How do you grip a surface that offers so little to hold? This site on a heavy metal transport/detoxification protein is built largely from small residues, with a histidine between two cysteines and a few charges on the neighboring helices. A binder has to fit closely against it while giving those polar groups partners to replace the water they lose.

The target: MSTTHTYRVTGMTCGHCVGAVTREVSALEPVTDVQVELETGDVTVRSTRELTHDEIAAAIDEAGYELVS

The starting antibody Fv: VH: EVQLVQSGAEVKKPGSSVKVSCKASGYTLSDYGISWVRQAPGQGLEWMGEIMLILDAIYYAQKFQGRVTITADESTSTAYMELSSLRSEDTAVYYCARLDYTDQAFDYWGQGTLVTVSS VL: NFMLTQPHSVSESPGKTVTISCTRSSGSIRAVYVQWYQQRPGSAPTTVIYRGNERPSGVPDRFSGSIDSSSNSASLTISGLKTEDEADYYCQSDGASSEYIVFGGGTKLTVL

This is the structural model for those sequences.
Amino acid sequence: MSTTHTYRVTGMTCGHCVGAVTREVSALEPVTDVQVELETGDVTVRSTRELTHDEIAAAIDEAGYELVS
Amino acid sequence: EVQLVQSGAEVKKPGSSVKVSCKASGYTLSDYGISWVRQAPGQGLEWMGEIMLILDAIYYAQKFQGRVTITADESTSTAYMELSSLRSEDTAVYYCARLDYTDQAFDYWGQGTLVTVSS
Amino acid sequence: NFMLTQPHSVSESPGKTVTISCTRSSGSIRAVYVQWYQQRPGSAPTTVIYRGNERPSGVPDRFSGSIDSSSNSASLTISGLKTEDEADYYCQSDGASSEYIVFGGGTKLTVL
């Protein structure tokens, strides 16, 4: 069982941003894959269940960036 | 406890290569970046490159492109930096340093490895 | 590629305040975080400021960081100077268009 969702994130301007977001989002228990597109701010997440807004927003905030609602 | 323990000092001749190891303990190697930074005697810090295992990516400073190779072995939690075609200007202390992706800062440093290049 | 330019040296008396500048040659200083490191002789550097103005645990609040967009520079300010603050200080930031890290040339702080 797998679901995929793409989120929009602001503030990512470098490759360490990609590392930070990938680490924090991958740490969420349901997440199996994370792909970050730096040019657009798109973060594509594959997971075993849908993430709540609070779950993904908290991970993005922990990485130092902001989720666009 | 997070530690980065580097291999010992080396004396090399011009034209040869050196490979410095950096054994990381107390954390999961792929959760952080590992950079290599050198400091010639009496000089400042000079970034050489970084391995970001979580992205399966390796980056090199333009100055060292073609001469430096950075690798890591997750099974031994060890990162390596190899510098080839050594010159006397490469005499320096070489540090490995852990980069926290979120803080974007080097939070732990190895003790440094002195590499002396002389004829 | 870009450079970070720091004064070669600064000095000030105990109890006073010093500011060390870090000017970025291209790309906005505000686009990517600036870090500051302290290095005492014979030792590896340690972080005193990260993410522009944050302090690691154990770094006293008399250390502060700031950004000035108009001069494209970052600053480290140390108030209430102590003799133990005598060290070399480096700023660091990342490239805007590629993955690379740049250190400033370093500033020797003398406390007399």
């Amino acid at each position: 069982m797998s679901t995929t969702h793409t989120y929009r994130v602001t503030g990512m301007t470098c490759g360490h941003c990609v590392g930070a977001v990938t680490r924090e989002v991958s740490a969420l228990e349901p997440v199996t894959d994370v792909q970050v597109e730096l040019e657009t701010g798109d973060v594509t997440v594959r997971s075993t269940r849908e993430l709540t807004h609070d779950e993904i927003a908290a991970a993005i905030d922990e990485a130092g960036y902001e989720l666009v609602s | 406890e997070v530690q980065l323990v580097q291999s010992g000092a080396e004396v090399k001749k011009p034209g040869s290569s050196v490979k410095v190891s950096c054994k990381a303990s107390g954390y999961t190697l792929s959760d952080y970046g590992i950079s290599w930074v050198r400091q010639a005697p009496g000089q400042g810090l000079e970034w050489m490159g970084e391995i970001m295992l979580i992205l399966d990516a390796i980056y090199y400073a333009q100055k060292f492109q073609g001469r430096v190779t950075i690798t890591a072995d997750e099974s031994t939690s060890t990162a390596y930096m190899e510098l080839s075609s050594l010159r006397s200007e490469d005499t320096a202390v070489y540090y490995c340093a852990r980069l926290d992706y979120t803080d974007q800062a080097f939070d732990y440093w190895g003790q440094g490895t002195l590499v002396t290049v002389s004829s | 590629n870009f450079m970070l330019t720091q004064p070669h040296s600064v000095s000030e008396s105990p109890g006073k305040t010093v500011t060390i500048s870090c000017t970025r040659s291209s790309g906005s200083i505000r686009a990517v975080y600036v870090q500051w490191y302290q290095q005492r002789p014979g030792s590896a550097p340690t972080t005193v400021i990260y993410r522009g103005n944050e302090r690691p645990s154990g770094v006293p609040d008399r250390f502060s960081g700031s950004i000035d967009s108009s001069s494209n520079s970052a600053s480290l300010t140390i108030s209430g100077l102590k003799t133990e603050d005598e060290a070399d200080y480096y700023c660091q930031s990342d490239g805007a268009s590629s993955e690379y890290i740049v250190f400033g040339g370093g500033t020797k702080l003398t406390v007399l």

Every structure and binding outcome here comes from computation, with nothing measured. Numbering runs sequentially along each chain, not by an antibody scheme. Binder residues are marked heavy or light, and the rest belong to the target.

## Round 1: heavy E50I

Heavy E50, in CDR-H2, lies against H16 and hydrogen-bonds to it. In our computational screen, replacing it with isoleucine is predicted to weaken binding greatly. No reliable pose emerges, but a plausible cause is that a hydrocarbon cannot replace the carboxylate as a partner for the histidine ring.

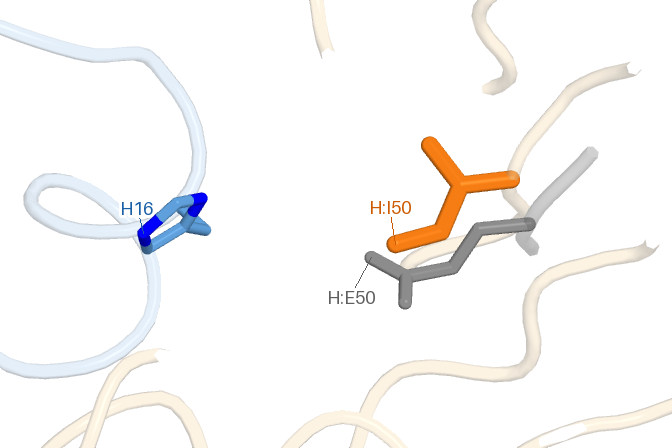
Heavy E50I beside H16, with the old side chain gray, the new one orange and the target blue. In every panel, a dashed line is a polar contact in that particular model; the text goes by what most predictions agree on, which may be fewer bonds.

## Round 2: heavy Q104R/light D94S

Heavy Q104, in CDR-H3, hydrogen-bonds to Y65, and light D94, in CDR-L3, to H16. Changing them to arginine and serine likely makes the binder far looser than the starting design. The modelled pose is too uncertain to show whether the added bulky cation or the missing carboxylate matters more.

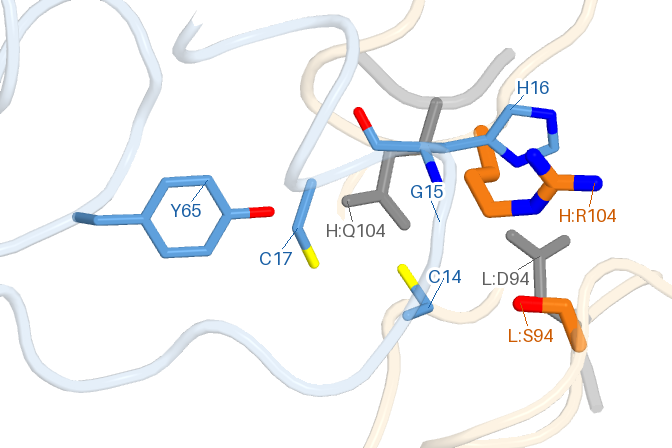
Heavy Q104R/light D94S laid onto the earlier pose, near H16 and Y65.

## Round 3: heavy E50T

Threonine now replaces the glutamate that bonds to H16. One would expect this variant to bind far more weakly than the starting design, and again it cannot be placed reliably. Since a hydroxyl fares like a hydrocarbon here, the position probably needs glutamate's reach, its charge or both.

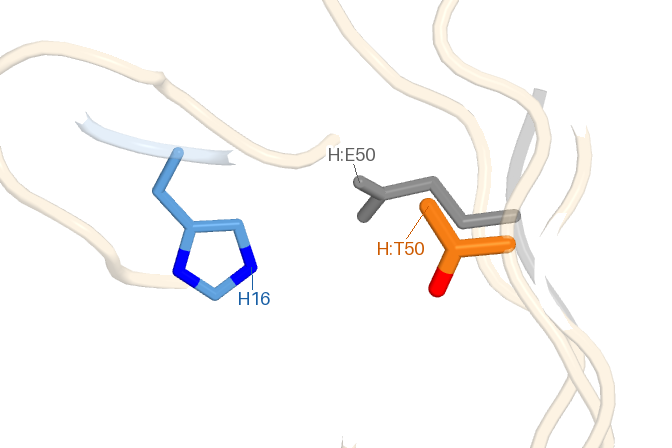
Heavy E50T beside H16.

## Round 4: light E99V

Light E99, in CDR-L3, touches G15 and hydrogen-bonds to the backbone of G15 and H16. Valine here is predicted to strengthen binding, giving a new best design so far. It gives up those bonds and rests against both residues. A compact side chain may suit this spot better than a long, flexible one.

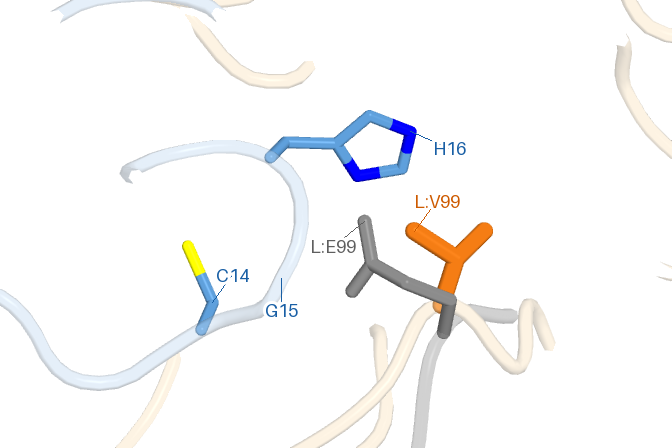
Light E99V with C14, G15 and H16.

## Round 5: light A31D/Y33P

In CDR-L1, light A31 bonds through its backbone to T13, while light Y33 has no consistent target contact. Aspartate and proline at these positions likely make a tighter binder, and both carry forward.

Light D31 keeps the backbone bond, light P33 settles against C14, and light R51 in CDR-L2 gains a hydrogen bond to the A63 backbone. Proline's nonpolar ring plausibly suits cysteine, though the gain belongs to the pair.

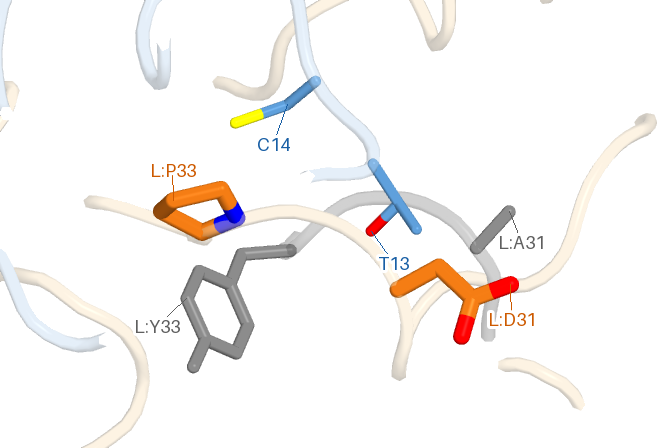
Light A31D/Y33P with T13 and C14.

## Round 6: heavy T102S/light S98I

Heavy T102, in CDR-H3, now touches and hydrogen-bonds to E24, while light S98, in CDR-L3, grazes G15. With serine and isoleucine in their places, one would expect weaker binding than from the best design so far.

Heavy S102 bonds to R23 instead, and nearby heavy-chain contacts shift. Light I98 still only grazes G15, so it may add greasy surface without burying it. Either substitution could be responsible.

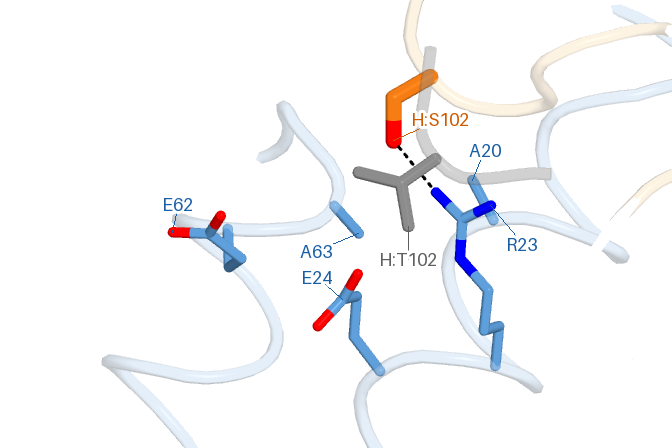
Heavy T102S with R23, E24 and nearby target residues.

## Round 7: light D94H/G95E

Light D94 sits against G15 and H16 and bonds to their backbone, while light G95 makes a main-chain hydrogen bond with G15. Substituting histidine and glutamate is predicted to weaken binding.

Light H94 touches and bonds to H16 alone, and light E95 makes no lasting contact. Together they seem to loosen the hold on the start of the target helix, where exposed backbone amides generally welcome a carboxylate.

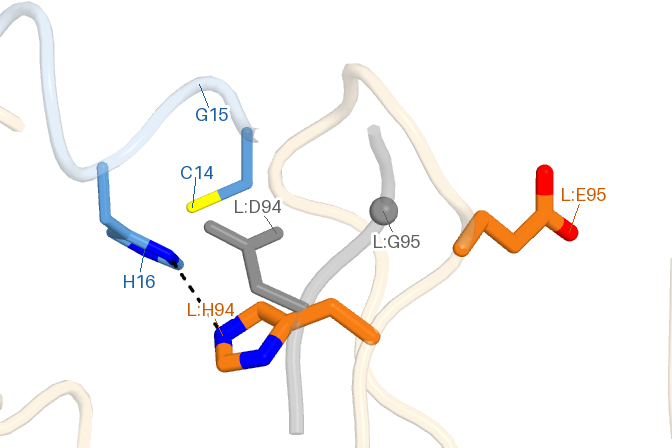
Light D94H/G95E with C14, G15 and H16.

## Round 8: light V99D/I101V

In CDR-L3, light V99 contacts G15 and H16, and light I101 leans on H16. Aspartate and valine here likely leave the binder about as tight as before, and neither is kept.

Light D99 has no steady contact, light V101 only brushes H16, and light P33 leaves C14. New contacts from light D94 to C14 and light Y100 to G15 may compensate.

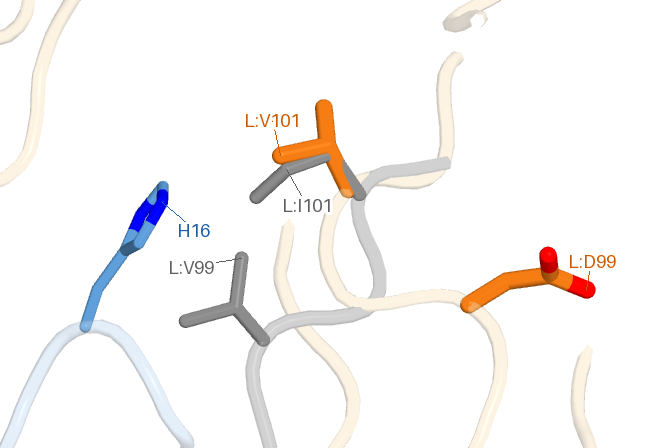
Light V99D/I101V near H16, with the old binder laid onto the new pose.

## Round 9: light R51Y/D94Y

Tyrosines replace two residues that bond to target backbone, light R51 at A63 and light D94 at G15 and H16. One would expect this variant to bind far more weakly than the best design so far.

Light Y51 skims Y65, and light Y94 rests on H16 without a hydrogen bond. The rings probably cannot reproduce the way these charged side chains meet the backbone.

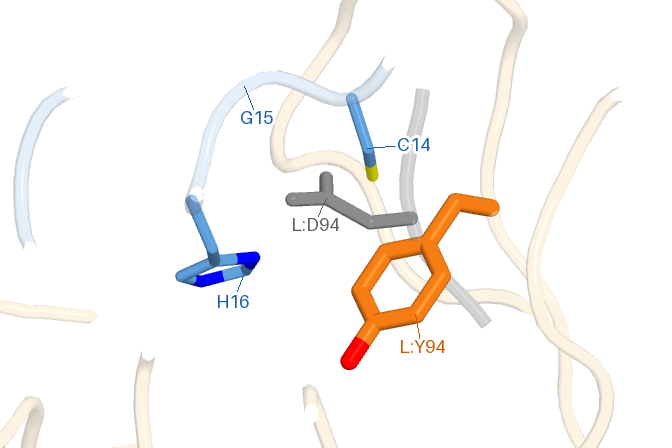
Light D94Y with C14, G15 and H16.

## Round 10: heavy S30R/light D94E

Heavy S30, in CDR-H1, has no regular target contact and becomes arginine. Light D94, the partner of G15 and H16, lengthens to glutamate. Binding is predicted to stay about the same, and the pair is set aside.

Heavy R30 also finds no partner, while light E94 touches C14 and H16 and bonds to the latter. Keeping the carboxylate may be what makes this tolerable.

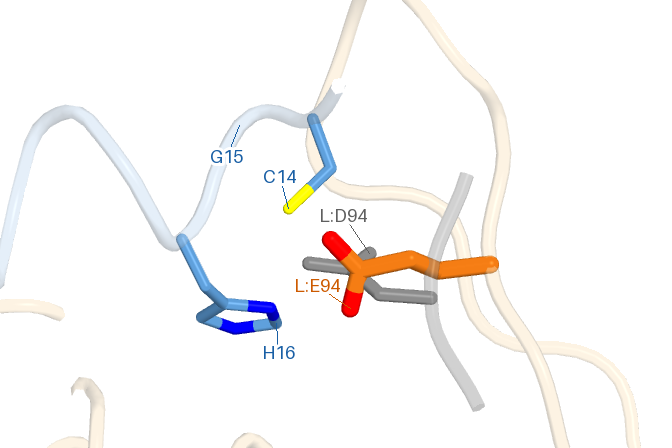
Light D94E with C14, G15 and H16.

## Round 11: light R51Y/G95Q

Light R51 bonds to the backbone of A63, and light G95 to that of G15. Tyrosine and glutamine in their places likely make the binder looser.

Neither newcomer engages the target steadily. Light S98 takes over the main-chain bond to G15, so the lost A63 bond is a reasonable suspect, although the two effects cannot be separated.

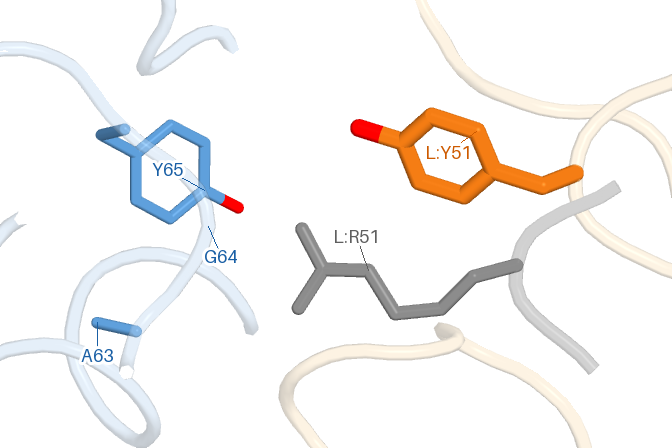
Light R51Y with A63, G64 and Y65.

## Round 12: heavy D31Y/light D94Y

Heavy D31, in CDR-H1, only just reaches R23, while light D94 holds G15 and H16. With tyrosine at both, one would expect weaker binding than from the best design so far.

Heavy Y31 lies against R23 and bonds to it through its own backbone, but light Y94 merely touches H16. The added contact apparently does not repay the lost hydrogen bonds.

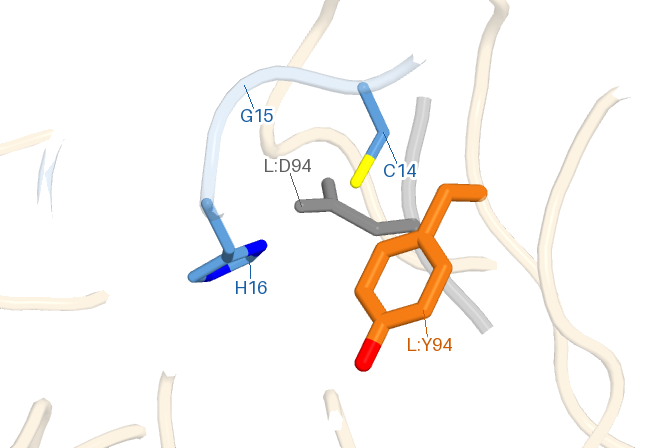
Light D94Y beside C14, G15 and H16.

## Round 13: light G95S

Serine replaces light G95, the main-chain partner of G15. Our screen predicts essentially unchanged binding, so glycine stays.

Light S95 loses that bond and brushes T13, C14 and G15. Elsewhere, heavy T102 releases E24 and heavy D100 gains a salt bridge to R23. The lost bonds appear dispensable, or at least replaceable.

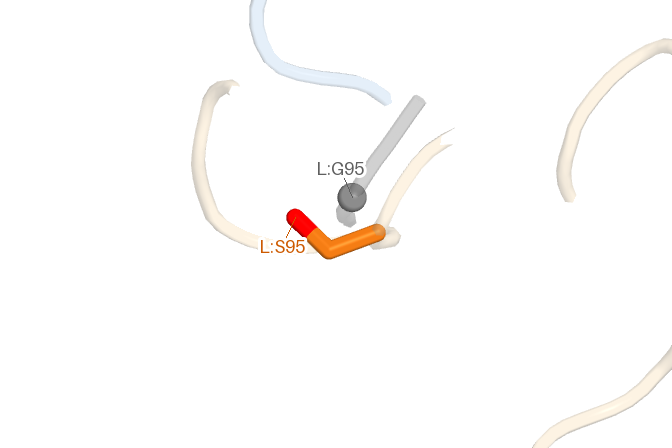
Light G95S, with no target residue close enough to draw.

## Round 14: heavy Q104I/light A96H

Heavy Q104 contacts H16 and A20 and bonds to Y65. Light A96, in CDR-L3, makes glancing contact with T13, C14, G15 and L38. Isoleucine and histidine here likely make a tighter binder, which becomes the best design so far.

Heavy I104 presses against H16, and light H96 forms a main-chain hydrogen bond with C14. The benefit could come from nonpolar cover for H16, a better seated light-chain loop or both.

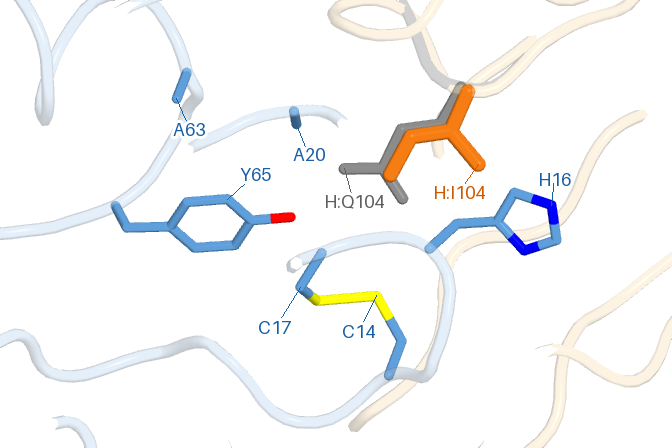
Heavy Q104I with H16, A20, Y65 and their neighbors.

## Round 15: heavy E50R/light R51K

Heavy E50, bonded to H16, becomes arginine. Light R51, now bonded to Y65 as well as the A63 backbone, becomes lysine. One would expect far weaker binding from this variant.

There is no trustworthy pose to inspect. Losing the carboxylate beside H16 would fit rounds 1 and 3, but the lysine may contribute too.

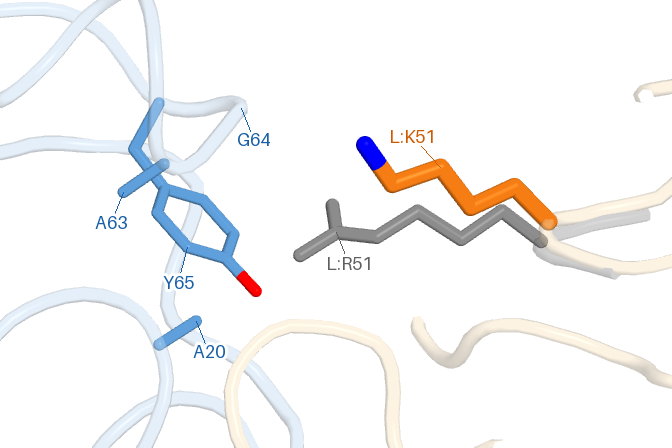
Light R51K laid onto the earlier pose, near A63 and Y65.

## Round 16: heavy L55N/L99A

Heavy L55, in CDR-H2, covers V18 and T22, and heavy L99, in CDR-H3, flanks H16. Trading these leucines for asparagine and alanine is predicted to weaken binding sharply.

Heavy N55 retains only T22, and heavy A99 scarcely reaches H16. Although heavy M52 picks up V18, thinner hydrophobic packing is the likely cost of the pair.

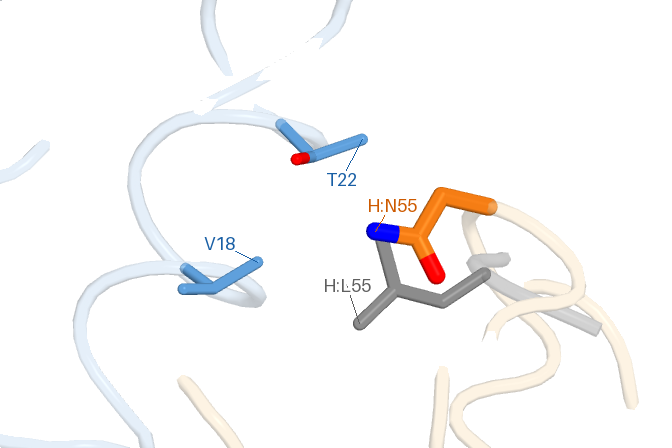
Heavy L55N with V18 and T22.

## Round 17: heavy T102H/I104Q

Heavy T102, bonded to E24, becomes histidine, and heavy I104, against H16, returns to glutamine. This likely makes the binder much looser than the best design so far.

Heavy H102 contacts A63 instead, while heavy Q104 touches H16 and regains its Y65 bond. Light H96 loses its bond to C14 as its neighbors form others with T13 and G15. The pair may reseat the interface, so the result does not isolate isoleucine's value.

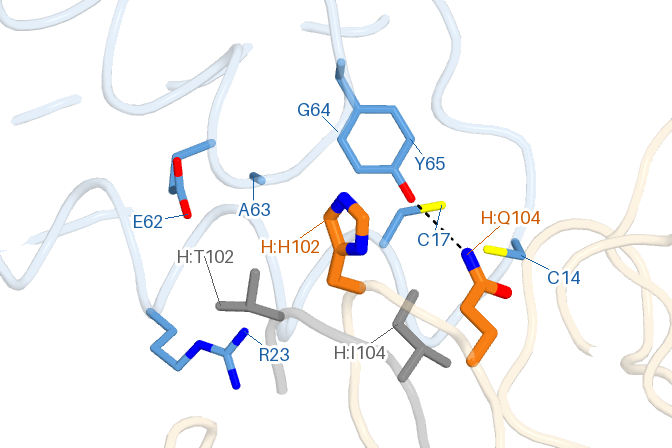
Heavy T102H/I104Q with R23, A63, Y65 and nearby target residues.

## What this target wants

The best design overall comes from round 14. It carries heavy Q104I and light A31D/Y33P/A96H/E99V, has a confidently modelled interface, and is predicted to bind far more tightly than the start.

Its sequence: VH: EVQLVQSGAEVKKPGSSVKVSCKASGYTLSDYGISWVRQAPGQGLEWMGEIMLILDAIYYAQKFQGRVTITADESTSTAYMELSSLRSEDTAVYYCARLDYTDIAFDYWGQGTLVTVSS VL: NFMLTQPHSVSESPGKTVTISCTRSSGSIRDVPVQWYQQRPGSAPTTVIYRGNERPSGVPDRFSGSIDSSSNSASLTISGLKTEDEADYYCQSDGHSSVYIVFGGGTKLTVL

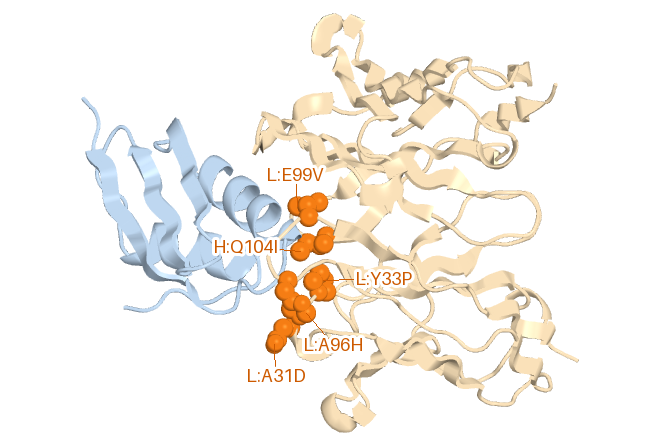
The final complex, with the target pale blue, the binder pale orange and the changed side chains as orange spheres.

Above all, the predictions favor a pocket around H16 that combines acids with nonpolar walls. Heavy position 50 prefers glutamate, the clearest lesson because single substitutions test it. Light position 94 appears to want aspartate or glutamate, judging from paired substitutions. Heavy M52, L99 and I104 and light V99 and I101 supply the walls, with some latitude at the two light positions.

Around that pocket, the favored design places hydrophobic heavy I54 and L55 along the target helix, light P33 against C14, and light R51 by A63 and Y65. Light D31, G95 and H96 use their backbones to hold T13 through G15. Small residues look safest at light 95, as does threonine at heavy 102, although its E24 bond can vanish with little predicted cost.

The predictions argue against removing either acid beside H16, trimming heavy L55 and L99 together, or trading the light chain's charged backbone partners for aromatic rings.